Researcher: The target is a KTSC domain-containing protein from Gammaproteobacteria: MTEWVSVSSTAICRIGYDAESMRMYIDFKDSDPVYTFCRVPENVFREFISARSVGRYYHQYIKDRYDC

The starting antibody Fv, numbered sequentially along each chain, is: VH: EVQLVESGAEVKKPGASVKVSCKASGYTSTNYFMHWVRQAPGQRLEWMGWIYFYSGTTKYSQKFQDRVTITRDTSASTAYMELSSLRSEDTAIYYCAREPPVTPGVPPDGLYNVMAYWGQGTLVTVSS VL: QSALTQPASVSGSPGQSITISCTGTSSDIGSGSRLSWFQQHPGKAPKLMLYDASKRPSGVSSRFSGSKSGNTASLTISGLQAEDEADYYCSSFIKGEDPVFGGGTKLTVL

Computed backbone of the complex, before any changes:
């Protein structure tokens, strides 16, 4: 089951996570497709959605690290 | 220092199952991926699957998905690989291999998504 | 079936440099892929020599270097020594989830 969280960000609408597959999904404001990320630990997802700046967190810790 | 110690060599008949263990020491985190990789005599390394040790979530190679089960016991810091319906071509050395742990909020140092630590290997011989 | 292609063998004399190639698809070796190199002596477990195509973990000699261009990664061993005689494997993650290994290259030091 995918847990979706709406976030307050200029670049990201919402973030989804499926713990059974360890897949994370990001719905960006300026893009039609939802992007899939693979082998994402749940604690990374939890920190991501709780970050002071979700956009900065993405750039620093997610981008180019969990690509499928 | 991280050490992975596997269980001893096994001799099996076709049709049986084998369960290999891999005990991690020198480390207390559970936020890491553990892989199982085998190597038949004179052959290449062959990936079988991984387990995320914290949650027990697994992914299996398409080749092995019908016969392999990977589990873990967090209190024993031990992962297990069970291969069923053994055939002579399953004769191989079976390795566990571990990725460095994931620490949230710490930038990866680049040693991430890589099989950095390996067990000594477990020889499984399947003979009729 | 084979995801990553390596030469079956290479050889060199002590003190020389040799290069081992690893060729795959753009998704296997191209931008964003996480390519590793492993050394395996007979009867021993593989040892990580390079990660991210070119980075060395602590304890690996600077004689080992790596590069990536297009769909080919290269492992270069300079100042070849007798103990470098081993099998060498490249590895990458297919679609970020499934590791795959090359067929391996036997290095002989003459």

How does it sit?

Modeller: Every structure and binding outcome here is a computed prediction, untested by experiment. The interface centres on target Arg39, which forms a salt bridge with VH Glu99, hydrogen-bonds to VH Asn113 and lies against VH Phe33, VH Trp50 and VL Phe93. VH CDRs 1 and 2 cover target Met22, while CDR3 reaches Pro41, the helical residues Asn43, Glu47 and Tyr61, and Arg65. VL CDR3 meets target Arg23 and Cys38.

Researcher: VH Phe33 rests on target Met22 and Arg39. Is Phe33Tyr a predicted downgrade from this baseline?

Modeller: Yes, a large one, with no reliable pose. The ring probably sits too snugly to accommodate an added hydroxyl.

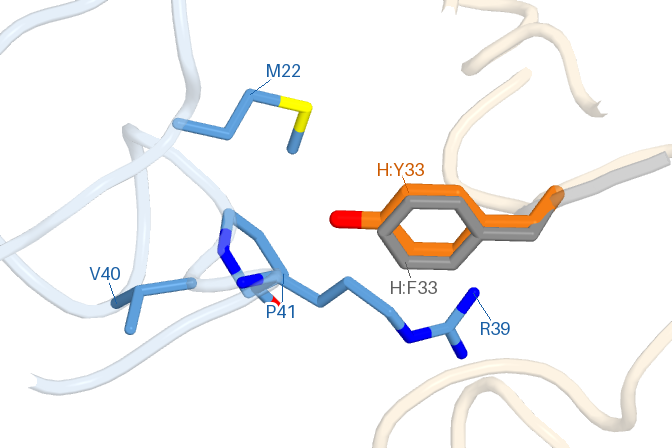
VH Phe33Tyr overlaid on the earlier pose near Met22, Arg39 and Pro41, with the old side chain gray, the new orange and target residues blue. Throughout, dashed lines are the polar contacts of just the one model drawn; a bond that most other predictions lack is treated as absent in the text.

Researcher: VL Gly96 grazes target Cys38, Arg39, Asp67 and Cys68. With Gly96Val alone, would predicted binding stay the same?

Modeller: Yes, roughly, so glycine stays. Valine only brushes Cys38, Arg39 and Asp67, and VH Pro107 loses contact with target Tyr61. The added bulk seems to find little to grip.

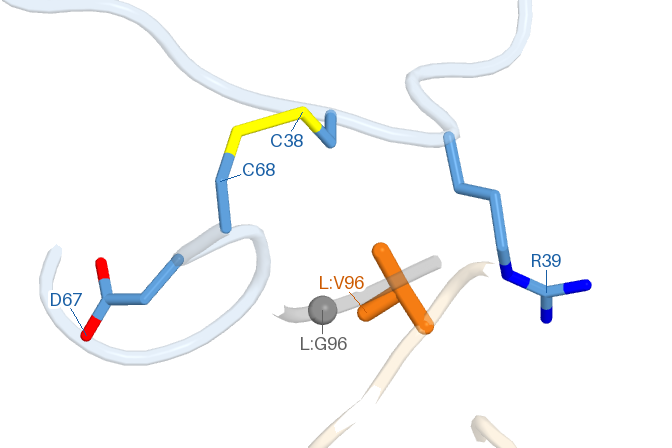
VL Gly96Val beside target Cys38, Arg39, Asp67 and Cys68.

Researcher: VH Tyr52 lies on target Met22 and Pro41, and the VH Gly105 backbone hydrogen-bonds to Glu47. How do Tyr52Ala and Gly105Tyr together change binding?

Modeller: They sharply erode predicted binding, leaving no dependable pose. Removing a packing ring or crowding the CDR3 loop could each be responsible.

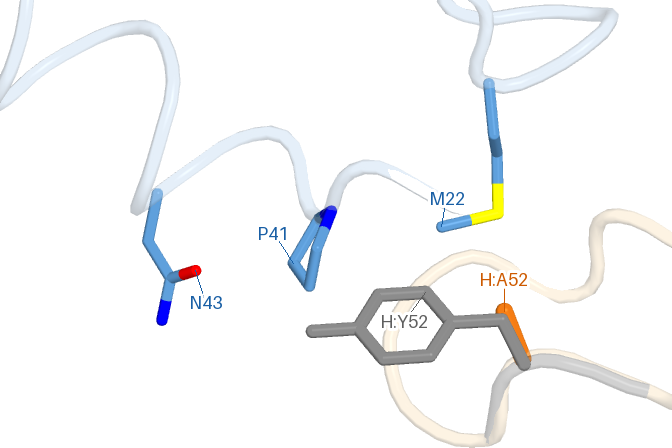
VH Tyr52Ala overlaid on the earlier pose near target Met22, Pro41 and Asn43.

Researcher: VH Glu99 pairs with target Arg39. Does Glu99Asp improve binding?

Modeller: No, it is predicted to bind far worse, and its placement is uncertain. Aspartate keeps the charge but is one carbon shorter, so reach probably matters too.

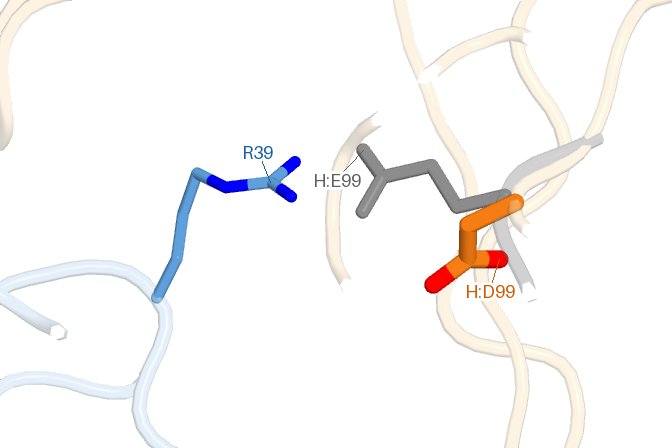
VH Glu99Asp overlaid on the earlier pose near target Arg39.

Researcher: The next step combines VH Glu99Lys, at that salt bridge, with VL Phe93Pro, whose original ring also touches Arg39. Is that a downgrade?

Modeller: Yes, a severe predicted downgrade, without a credible pose. Lysine would put positive charge beside the arginine, and proline removes an aromatic face, though their effects cannot be separated.

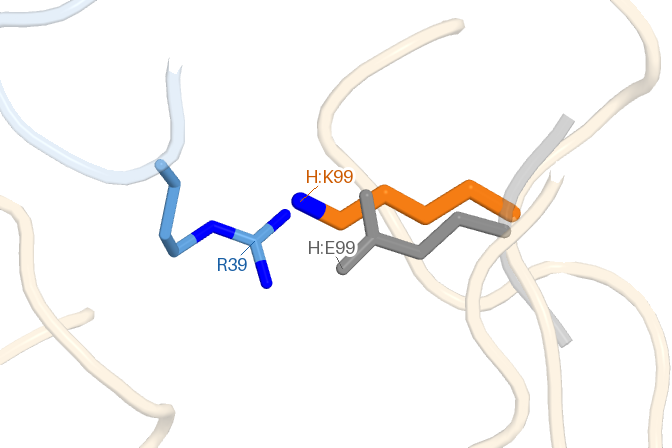
VH Glu99Lys overlaid on the earlier pose near target Arg39.

Researcher: VH Asn31 only skims target Asn43. Would Asn31Phe leave binding unchanged?

Modeller: No, predicted binding increases, and this becomes the baseline. Phenylalanine settles against Asn43, its broad ring probably covering helix surface that asparagine hardly reached.

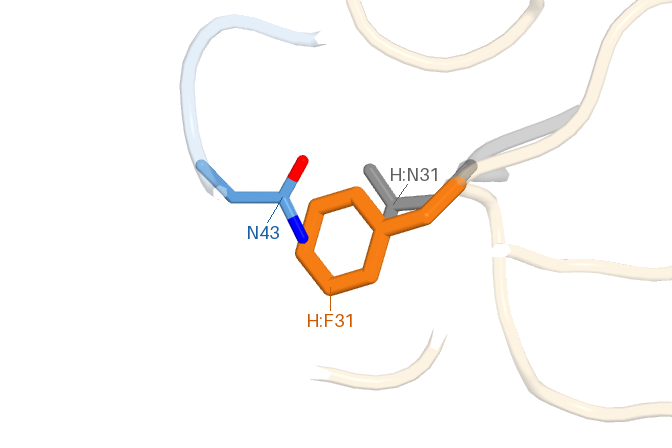
VH Asn31Phe beside target Asn43.

Researcher: VL Ser31 has no consistent target contact. What does Ser31Arg do to binding?

Modeller: It leaves predicted binding about as is and is not kept. Arginine just brushes target Cys68 and forms no salt bridge, which may be why its charge adds little.

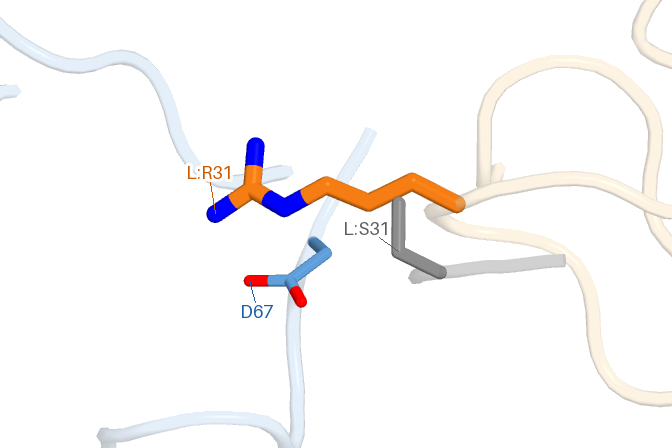
VL Ser31Arg near target Asp67.

Researcher: In this baseline, VH Tyr52 covers target Met22 and Pro41 and also hydrogen-bonds to Asn43. Does Tyr52Ser bind better?

Modeller: No, far worse in the prediction, with no trustworthy pose. Serine retains a hydroxyl but presumably can neither reach as far nor replace the ring's packing.

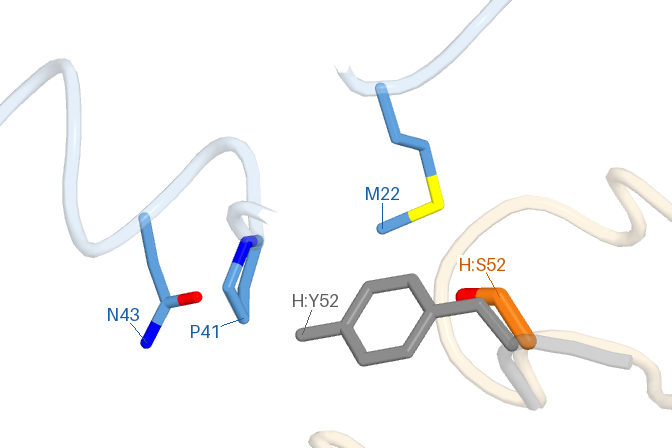
VH Tyr52Ser overlaid on the earlier pose near target Met22, Pro41 and Asn43.

Researcher: VH Trp50 contacts target Met22 and Arg39, and VH Thr57 touches Met22. Is Trp50Asp with Thr57His a downgrade?

Modeller: Yes, a large predicted one, and no convincing pose emerges. Trading a broad ring for a small charged group beside methionine is a plausible cause, but histidine may contribute.

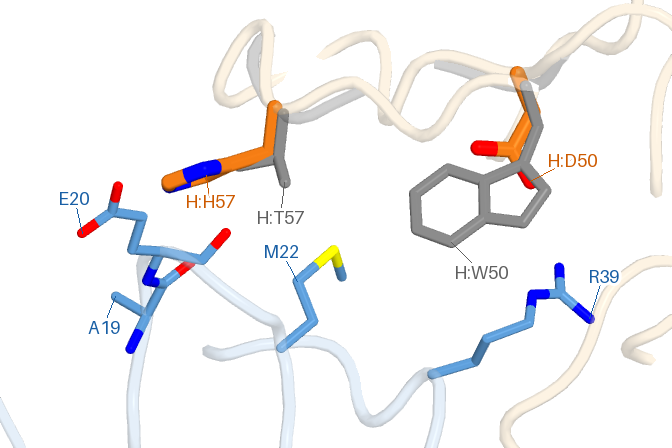
VH Trp50Asp and Thr57His overlaid on the earlier pose near target Ala19, Glu20, Met22 and Arg39.

Researcher: VL Glu97 forms a salt bridge with target Arg23 and leans on Cys38. Would binding hold steady with Glu97Trp?

Modeller: No, it is predicted to decrease. Tryptophan still meets Cys38 but cannot form the salt bridge, and its bulk apparently does not compensate.

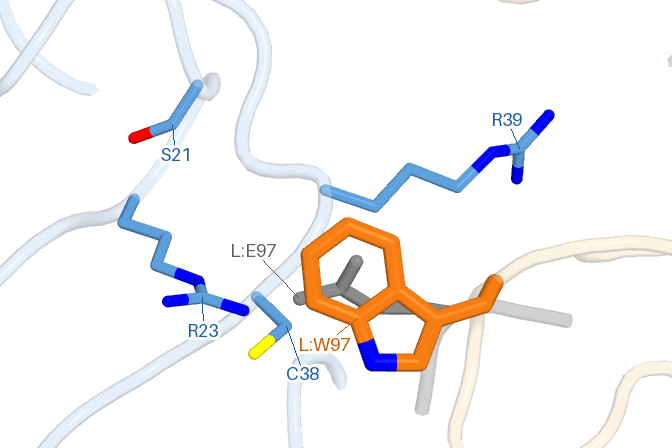
VL Glu97Trp near target Arg23, Cys38 and Arg39.

Researcher: Neither VL Ile29 nor VL Ile94 steadily touches the target. How do Ile29Val and Ile94Thr together affect binding?

Modeller: They erode predicted binding. Val29 stays out of contact, Thr94 grazes target Cys68, and VH Asn113 loses its hydrogen bond to the target Arg65 backbone. The isoleucines may support loop shape, but the contacts leave the cause unclear.

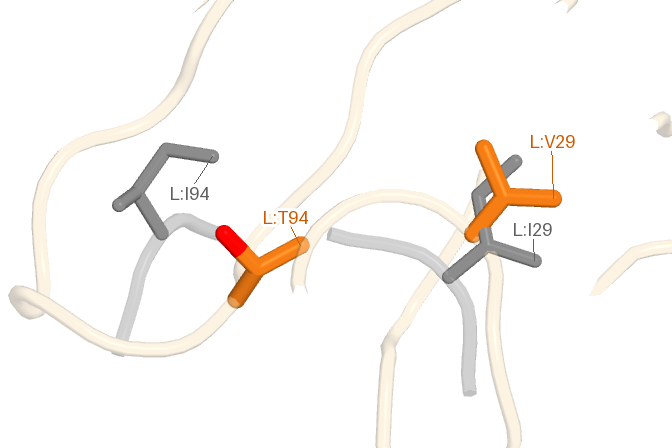
VL Ile29Val and Ile94Thr, with no target residue close enough to draw.

Researcher: VH Tyr52 engages target Met22, Pro41 and Asn43, and VL Phe93 flanks Arg39. Does pairing Tyr52Gly with Phe93Trp help?

Modeller: No, predicted binding falls steeply and the pose is unresolved. Given the serine result, losing tyrosine could suffice, so this says little about tryptophan.

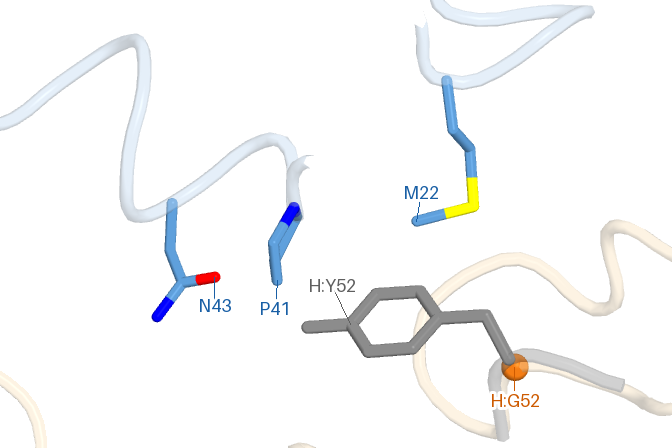
VH Tyr52Gly overlaid on the earlier pose near target Met22, Pro41 and Asn43.

Researcher: VL Lys95 makes glancing contact with target Cys38 and Cys68. Is Lys95Ser a downgrade?

Modeller: No, a predicted upgrade, and it joins VH Phe31 in the baseline. Serine nestles against target Cys38 and Tyr66 and hydrogen-bonds to the Arg65 backbone. Shedding a long positive side chain near Arg39 and Arg65 may allow a closer fit.

The interface also rearranges. VH Phe33 gains target Pro41, the VH Gly105 backbone bonds to Tyr61, and VH Tyr112 bonds to the Asp64 backbone. VH Asn113 loses its Arg65 bond, and VL Glu97 lets go of Arg23 and Cys38, so that salt bridge appears dispensable in this arrangement.

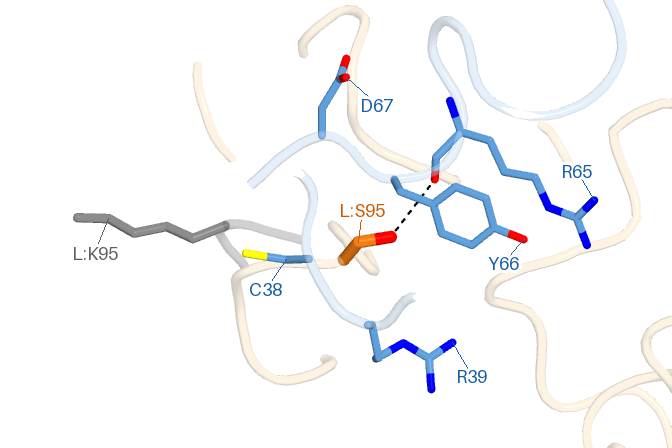
VL Lys95Ser near target Cys38, Arg39, Arg65 and Tyr66, with the old binder overlaid on the new pose.

Researcher: VH Tyr52 still contacts target Met22, Pro41 and Asn43. Would Tyr52His leave binding the same?

Modeller: No, predicted binding decreases and the pose shifts. Histidine keeps Pro41 and hydrogen-bonds to target Tyr66, but loses Met22 and Asn43. A smaller, more polar ring seems only a partial substitute.

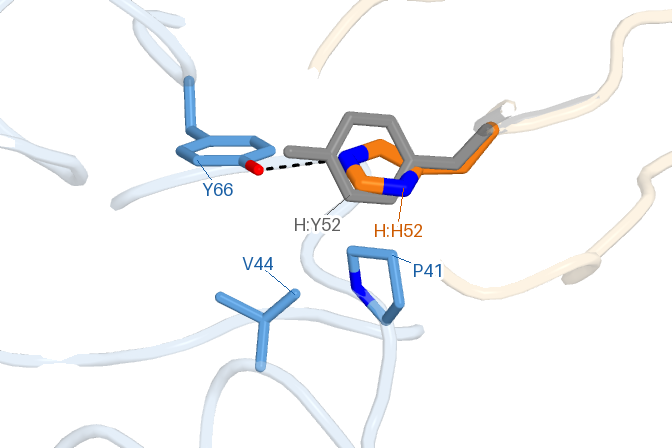
VH Tyr52His near target Pro41, Val44 and Tyr66, with the old binder overlaid on the new pose.

Researcher: VH Thr57 touches target Met22, while VL Ser95 meets Cys38, Tyr66 and the Arg65 backbone. What do Thr57Val and Ser95Leu do together?

Modeller: They boost predicted binding, and both enter the baseline. Valine stays on Met22, offering a methyl in place of a hydroxyl. Leucine gives up serine's hydrogen bond but packs against Cys38, Arg39 and Tyr66. The VH Val106 backbone gains a bond to target Arg65, while the recent bonds from VH Gly105 and Tyr112 disappear. Better nonpolar packing is a likely reason, though neither substitution can be credited alone.

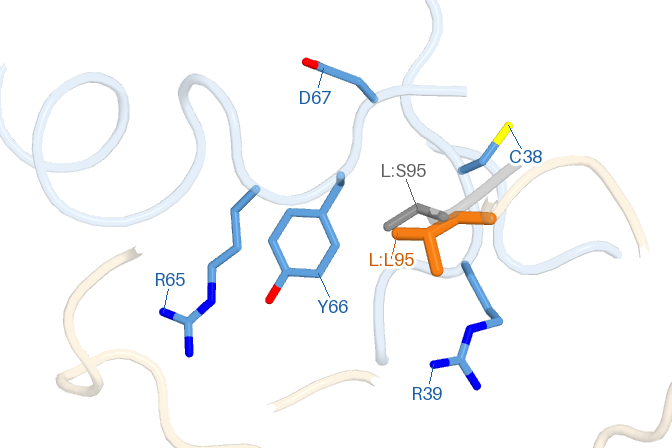
VL Ser95Leu near target Cys38, Arg39, Arg65 and Tyr66.

Researcher: VH Phe33 now spans target Met22, Arg39 and Pro41. Does Phe33Asn improve binding?

Modeller: No, it is predicted to bind much worse, with no reliable pose. Together with the tyrosine result, this suggests a site that needs a nonpolar ring of closely matching size.

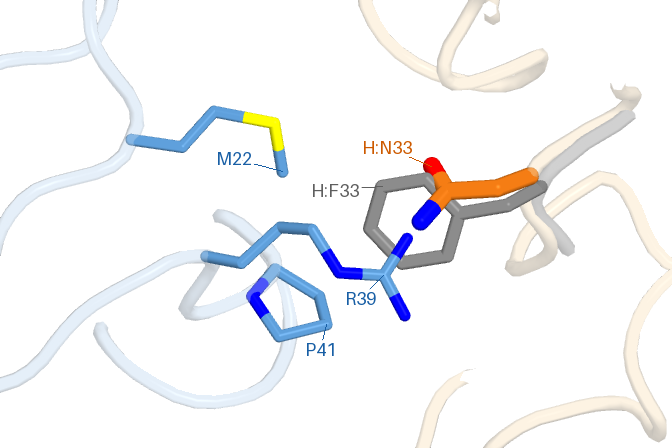
VH Phe33Asn overlaid on the earlier pose near target Met22, Arg39 and Pro41.

Researcher: Which design is best overall, and what does this target want?

Modeller: The best carries VH Asn31Phe, VH Thr57Val and VL Lys95Leu. It has a confidently modelled interface and is predicted to bind far better than the start.

Its sequence is: VH: EVQLVESGAEVKKPGASVKVSCKASGYTSTFYFMHWVRQAPGQRLEWMGWIYFYSGVTKYSQKFQDRVTITRDTSASTAYMELSSLRSEDTAIYYCAREPPVTPGVPPDGLYNVMAYWGQGTLVTVSS VL: QSALTQPASVSGSPGQSITISCTGTSSDIGSGSRLSWFQQHPGKAPKLMLYDASKRPSGVSSRFSGSKSGNTASLTISGLQAEDEADYYCSSFILGEDPVFGGGTKLTVL

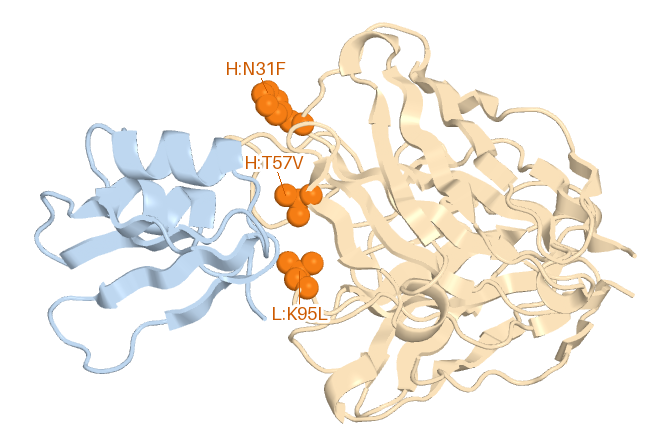
The final complex, with the target pale blue, the binder pale orange and side chains that differ from the start as orange spheres.

The predictions favor surrounding target Arg39 with a full-length glutamate at VH 99, a hydrogen bond from VH Asn113, and the rings of VH Phe33, VH Trp50 and VL Phe93, although the last two are never varied alone. Target Met22 and Pro41 suit phenylalanine at VH 33 and tyrosine at VH 52, and Asn43 suits an added ring at VH 31. Serine is favored over lysine at VL 95, and better still is leucine there, against target Cys38 and Tyr66, combined with valine at VH 57. VH CDR3 completes the interface along target Glu47 and Arg65.

They argue against shortening or reversing the VH 99 charge, adding polarity at VH 33, shrinking VH Tyr52, putting tryptophan at VL 97, or trimming VL Ile29 and Ile94 together. Larger side chains that merely graze the target, as at VL 31 and 96, bring no predicted gain.